User: The target is flagellar protein FliT from Clostridium: MNIEEHFINYKNITLIIIQTVKAEEYDKLDEIFLQRQLILDEMNTANYSKEELNKYYLKYGIEKLNKLLASEMKVKREYLLKKIKQNKKKQAGMAGYNNISAKAVFLSKKI

The starting binder is this nanobody: QVQLQESGGGLVQAGGSLRLSCTTSGLTLDKYYLSWFRQAPGEEREFVGAILWSIGLTDYADSVKGRFTISRDNAKNTFYLQMNSLKTEDTAVYYCAASRINFTRDEEDYRYWGQGTQVTVSS

This is the structural model for those sequences.
């Protein structure tokens, strides 16, 4: 598998991730992100030069795709937080209580 | 040596069902995108549907969406095309194929192909 085919796979799977976020099918995201990480790992194993990597990074618009994904995830996260706050206000208004004990779930933020 | 072999083709009446199988050998299937294509007489070969083996994520052409379902059996290195509510327009030779390029409907991206199996849907 050559370097260009790796970048085509990265582009295609990133588009699928974006579609999955837009469809709010969050249960599928972990597996799809894992598949994207496997593409990155294969590229790292191949030891391509920085010049080769940059050529195809630019050719397939990878920066724009990554920014689009980050933007879509941010919009969806803000929407979900707004819904959670609205539910807290309704519960607090009924119970006079607004403390929430939530377990923090750390997801790996490194890609 | 890589081999893909279709089976399960035949004659079926419109409205009926048929299940095709593609048995593979010589592939590390977790690295492959697996697809069904079909070719009617005098037509170009067209994409029918696909599965990403590693996670089971599927894609379908609009003409078959809701009628056809792709599944896999990890233990048998086999994936399937379940065809329901068959129409005479579904008459074609059906091929299975494998690509290292994921989420592609372009037949030129598929390196490995089966020999094909005939499906004939009668009115």
């Amino acid at each position: 598998m050559n370097i260009e085919e790796h970048f085509i796979n990265y582009k295609n799977i990133t588009l699928i991730i974006i579609q999955t976020v837009k469809a709010e099918e969050y249960d599928k995201l972990d597996e799809i992100f894992l598949q994207r990480q496997l593409i990155l790992d294969e590229m790292n194993t191949a030891n391509y030069s920085k010049e080769e990597l940059n050529k195809y990074y630019l050719k397939y618009g990878i920066e724009k795709l990554n920014k689009l994904l980050a933007s879509e995830m941010k919009v969806k996260r803000e929407y979900l937080l707004k819904k959670i706050k609205q539910n807290k206000k309704k519960q607090a208004g009924m119970a006079g209580y607004n403390n929430i004990s939530a377990k923090a779930v750390f997801l790996s933020k490194k890609i | 040596q890589v081999q893909l072999q279709e089976s399960g083709g035949g004659l079926v009446q419109a409205g009926g069902s048929l299940r095709l199988s593609c048995t593979t050998s010589g592939l590390t299937l977790d690295k492959y995108y697996l697809s069904w294509f079909r070719q009617a007489p005098g037509e170009e070969r067209e994409f029918v549907g696909a599965i990403l083996w590693s996670i089971g994520l599927t894609d379908y052409a609009d003409s078959v969406k809701g009628r056809f379902t792709i599944s896999r059996d990890n233990a048998k290195n086999t994936f399937y095309l379940q065809m329901n509510s068959l129409k005479t327009e579904d008459t074609a030779v059906y091929y299975c194929a494998a690509s290292r390029i994921n989420f592609t409907r372009d037949e030129e991206d598929y390196r490995y192909w089966g020999q094909g199996t005939q499906v004939t849907v009668s009115s």

All structures and outcomes here are computed predictions, not measurements. What does I55D+F103Y do?

Reply: This variant is predicted to bind far worse. Originally, Ile55 in the binder's CDR2 loop rests against target Glu31 and Gln35, while Phe103 in CDR3 covers target Asn12, Ile13 and Ile16. With both made more polar, no reliable binding arrangement emerges, though neither can be blamed alone.

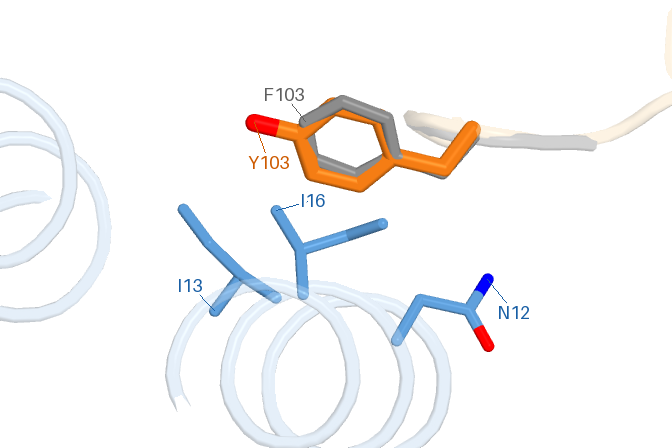
F103Y overlaid on the earlier pose, with the old side chain gray, the new orange, and target Asn12, Ile13 and Ile16 blue. Each close-up shows one of several predicted models, with close polar atoms joined by dashes; the text counts only contacts that most of the models share.

User: What about I55Y?

Reply: It is also predicted to bind far worse, and the nanobody cannot be placed reliably. Tyrosine's ring may be too bulky for isoleucine's spot beside target Glu31 and Gln35.

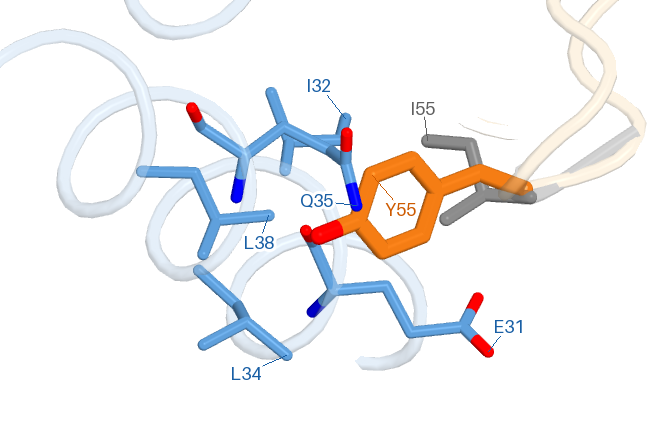
I55Y overlaid near target Glu31, Ile32, Leu34, Gln35 and Leu38.

User: And L52F, in CDR2?

Reply: That is predicted to bind better and becomes the working design. Leucine only grazes target Gln35, whereas phenylalanine lies against it, probably because the larger ring bridges the gap.

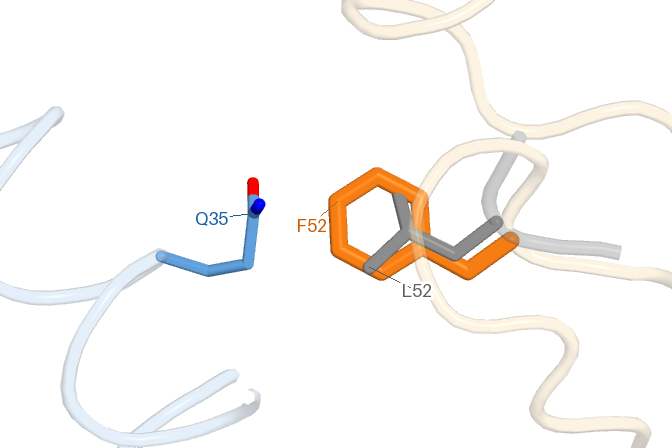
L52F beside target Gln35.

User: What happens on adding F103M?

Reply: Predicted binding is better, so the substitution stays. Methionine keeps target Asn12 and Ile16 but gives up Ile13. Its flexibility may let CDR2 resettle: binder Ser54, Ile55 and Leu57 gain packing against target Gln35, Ile32 and Ile16 respectively, while Phe52 and Ile55 lose theirs against Gln35.

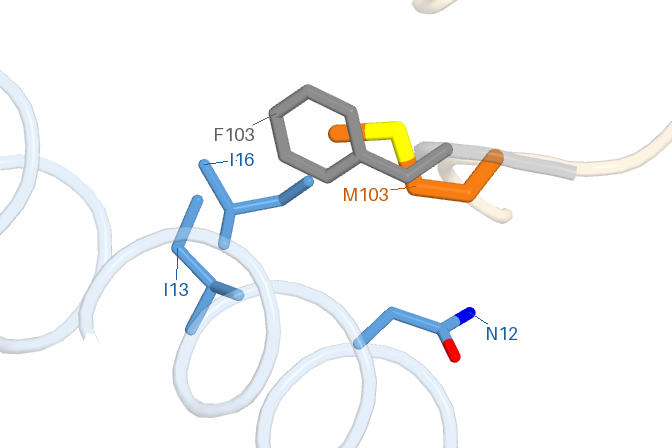
F103M with target Asn12, Ile13 and Ile16.

User: How does S54Q fare?

Reply: It is predicted to bind far worse. The small CDR2 serine sits against target Gln35 and hydrogen-bonds to it. Glutamine can also form hydrogen bonds but may be too long here, and no dependable complex results.

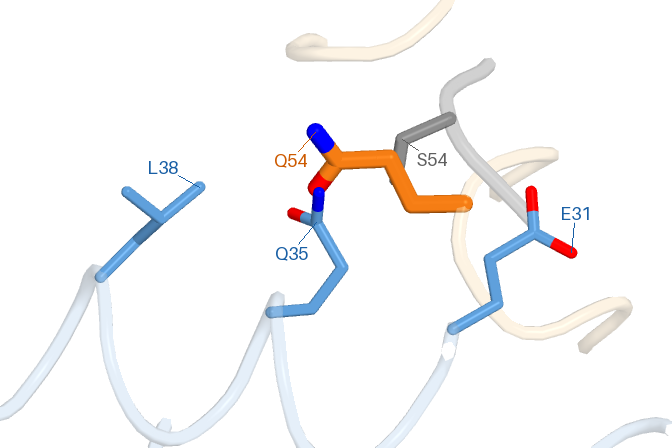
S54Q overlaid near target Glu31, Gln35 and Leu38.

User: What about D30E, in CDR1?

Reply: Predicted binding is essentially unchanged, so Asp30 stays. Both side chains carry the same charge, and both merely brush target Gln35.

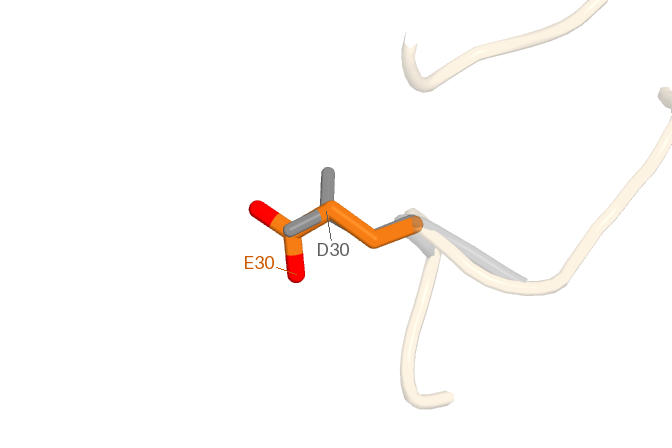
D30E, with no target residue near enough to draw.

User: And I55G+N102I+R111S?

Reply: The combination is predicted to bind far worse. Gly55 loses isoleucine's contacts with target Glu31 and Ile32. In CDR3, Ile102 keeps the backbone hydrogen bonds to target Asn9 and Asn12, trading asparagine's side-chain bonds for contact with target Ile13. Binder position 111 has no steady contact either way. Despite some new packing elsewhere, binder Arg100 loses its salt bridge to target Glu42, so several causes are possible.

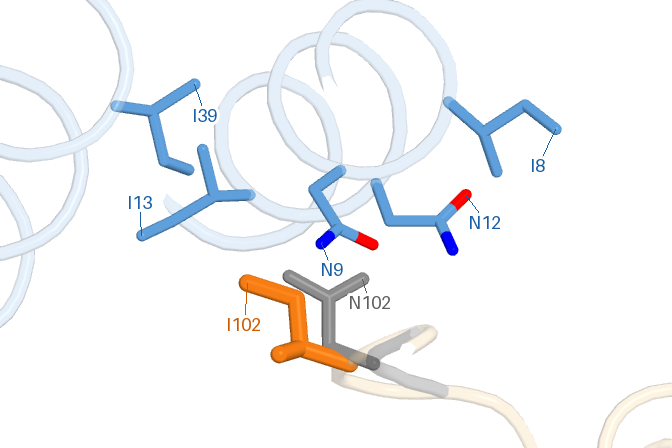
N102I among target Ile8, Asn9, Asn12, Ile13 and Ile39.

User: What does I55F do?

Reply: Far worse binding is predicted, with no trustworthy placement. Phenylalanine lacks tyrosine's hydroxyl yet fares similarly, suggesting that the ring itself fits poorly where isoleucine meets target Glu31 and Ile32.

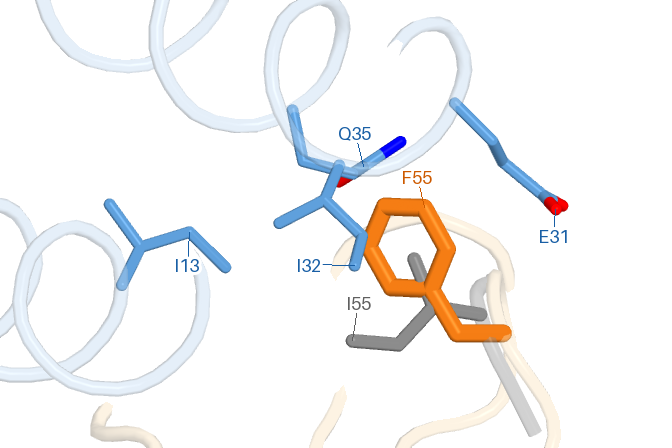
I55F overlaid near target Ile13, Glu31, Ile32 and Gln35.

User: How about R100K, in CDR3?

Reply: This one is predicted to bind far worse. Arginine touches target Met1, pairs with Glu42 and bonds through its backbone to Asn9. Lysine keeps the charge but yields no reliable complex, so arginine's reach or broad guanidinium group may matter.

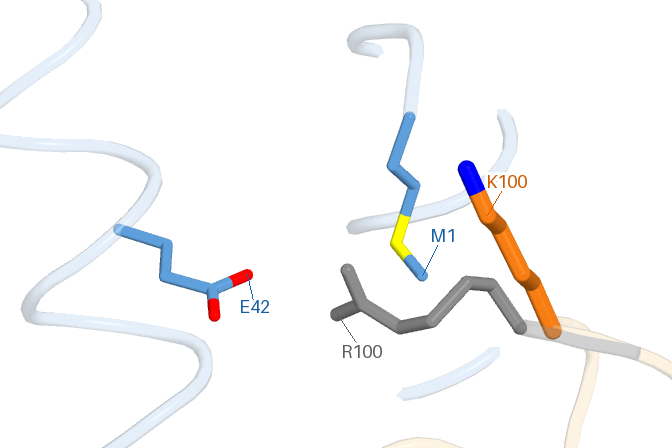
R100K with target Met1 and Glu42.

User: What comes of I55P+L57I+N102I?

Reply: The variant is predicted to bind worse. In CDR2, Pro55 loses steady contact, and Ile57 leaves target Ile16 to skim Glu31 and Ile32. Binder Ile102 again exchanges side-chain hydrogen bonds for target Ile13. Binder Trp53 replaces Ser54 in bonding to target Gln35, and binder Lys31 and Arg100 lose salt bridges to target Glu42. No single substitution can be blamed.

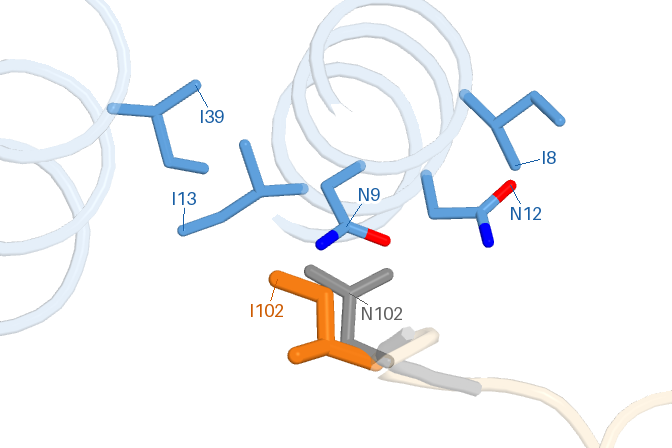
N102I beside target Ile8, Asn9, Asn12, Ile13 and Ile39.

User: And D30Y+L57F?

Reply: This pair is predicted to bind better and joins the working design. Where aspartate hardly reaches the target, Tyr30 hydrogen-bonds to Glu31, bonds through its backbone to Gln35, and leans on Gln35 and Leu38. Binder Phe57 retains target Ile16, and binder Phe52 gains target Ile13 and Gln35. Tyrosine's reach plausibly helps, but its effect is not isolated.

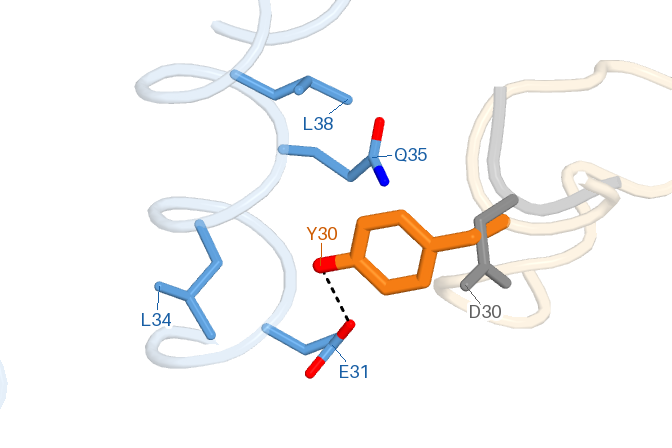
D30Y with target Glu31, Leu34, Gln35 and Leu38.

User: What about F57L+N102L+M103F?

Reply: Better binding is predicted, and all three carry forward. Leu102 gives up asparagine's side-chain hydrogen bonds, keeps the backbone bonds to target Asn9 and Asn12, and reaches Ile13, as does the restored Phe103. Binder Leu57 makes only glancing contacts, Ile55 regains target Gln35, and Tyr30 loses its hydrogen bonds and its contact with target Leu38. Covering hydrophobic Ile13 may outweigh those losses, though the credit belongs to the set.

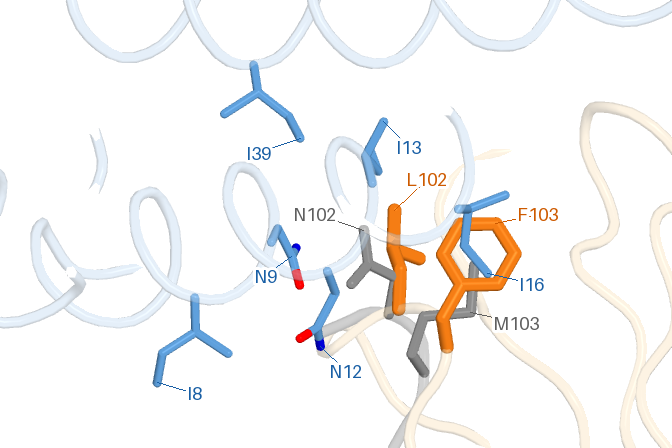
N102L+M103F among target Ile8, Asn9, Asn12, Ile13, Ile16 and Ile39.

User: How does Y33E+G56D+L57I fare?

Reply: It is predicted to bind far worse, without a dependable pose. Binder Tyr33 in CDR1 and Gly56 in CDR2 have no steady target contacts, and Leu57 only slight ones, so contacts explain little. Added negative charge or altered loop shape could be responsible.

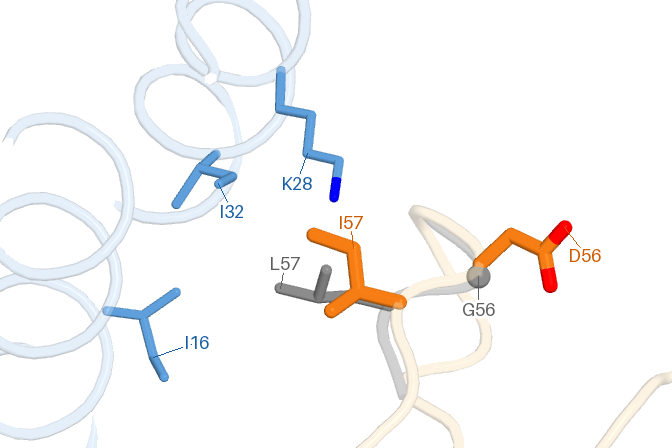
G56D+L57I overlaid near target Ile16, Lys28 and Ile32.

User: And F52I+S54D+F103Y?

Reply: Predicted binding is far worse, and placement is uncertain. Binder Phe52 and Ser54 both engage target Gln35, while Phe103 covers target Asn12, Ile13 and Ile16, so both patches may be disturbed at once.

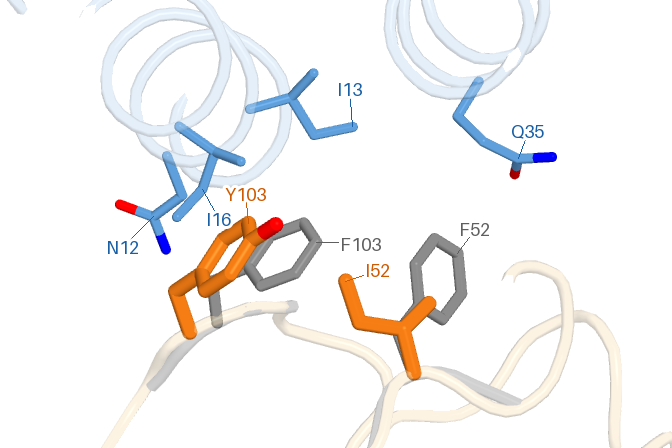
F52I+F103Y overlaid near target Asn12, Ile13, Ile16 and Gln35.

User: What does F52I+I55L do?

Reply: That variant is predicted to bind far worse, with no convincing complex. Both positions stay hydrophobic, suggesting that shape matters around target Glu31 and Gln35, although either substitution could be the cause.

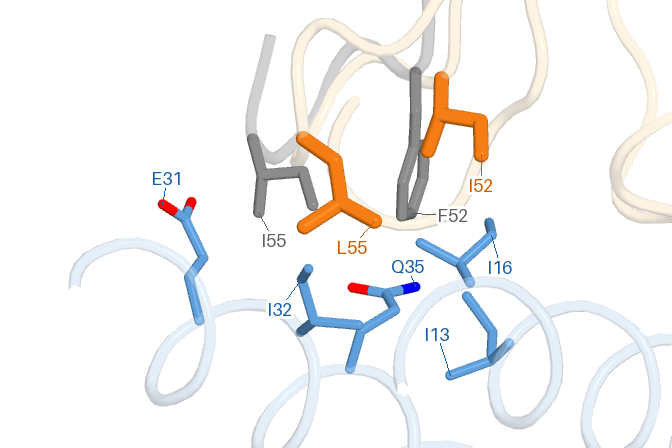
F52I+I55L with target Ile13, Ile16, Glu31, Ile32 and Gln35.

User: What about F103Y alone?

Reply: It is predicted to bind worse. Tyrosine meets the same target residues, Asn12, Ile13 and Ile16, so the contacts do not explain the drop. Its hydroxyl may be costly to bury near the isoleucines.

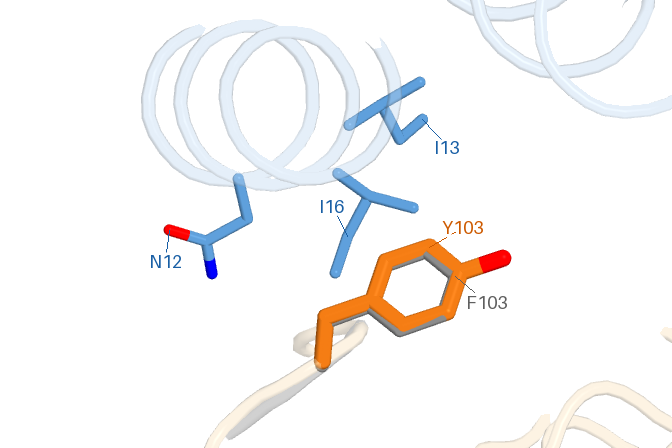
F103Y against target Asn12, Ile13 and Ile16.

User: And F52W?

Reply: Far worse binding is predicted, even though tryptophan keeps target Gln35 and adds Ile13. The contacts offer no explanation, but the larger ring might strain the surrounding fit.

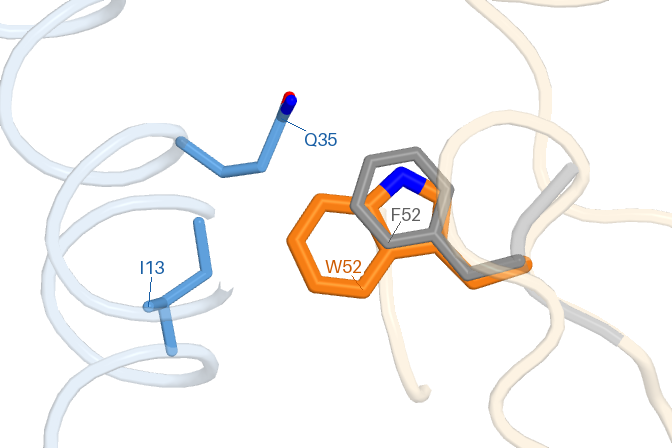
F52W beside target Ile13 and Gln35.

User: How does S54D do by itself?

Reply: It is predicted to bind far worse and cannot be positioned reliably. Serine hydrogen-bonds to target Gln35. Aspartate adds bulk and charge and removes a hydrogen-bond donor, any of which could matter.

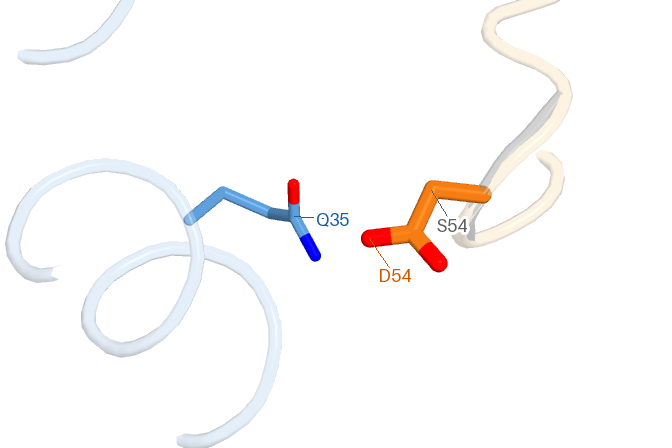
S54D overlaid near target Gln35.

User: What about S54E+R100T?

Reply: The pair is predicted to bind far worse, again without a settled pose. It removes the serine that bonds to target Gln35 and the arginine that rests on target Met1. Both positions are sensitive individually, so both may contribute.

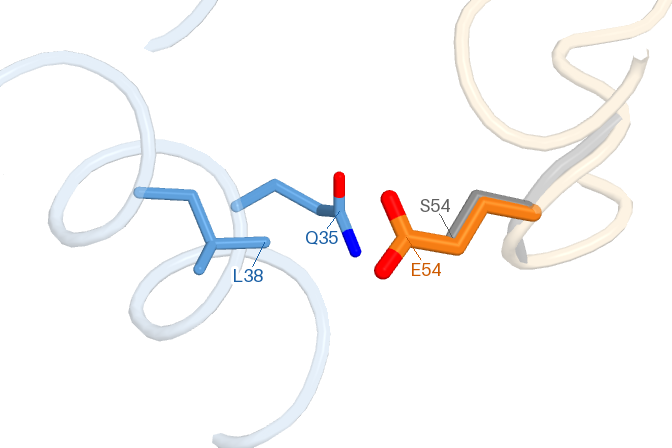
S54E overlaid near target Gln35 and Leu38.

User: Which design is best overall?

Reply: The working design carrying D30Y+L52F+N102L, which has a confidently modelled interface and is predicted to bind far better than the start: QVQLQESGGGLVQAGGSLRLSCTTSGLTLYKYYLSWFRQAPGEEREFVGAIFWSIGLTDYADSVKGRFTISRDNAKNTFYLQMNSLKTEDTAVYYCAASRILFTRDEEDYRYWGQGTQVTVSS

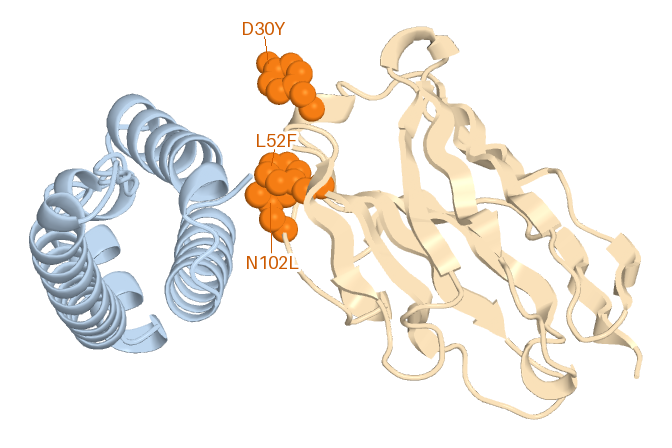
The final complex, with the target pale blue, the binder pale orange and the D30Y+L52F+N102L side chains as orange spheres.

User: What does this target want from a binder?

Reply: The predictions favor a close fit on two helical patches. On one, CDR3 forms backbone hydrogen bonds to target Asn9 and Asn12, while hydrophobic Leu102 and Phe103 together cover target Ile13 and Ile16. Methionine also serves at binder position 103, but tyrosine is disfavored. Binder Ile101 rests on target Glu5, and position 100 favors arginine over lysine, although its salt bridge is absent from the final design.

On the other patch, around target Glu31 and Gln35, they favor binder Phe52 over leucine or tryptophan, small hydrogen-bonding Ser54, and branched Ile55. Nearby Tyr30 may help, but it enters only with another substitution. The predictions argue against longer or acidic side chains at 54, aromatic rings at 55, and assuming that similar chemistry or extra contacts ensure a better fit.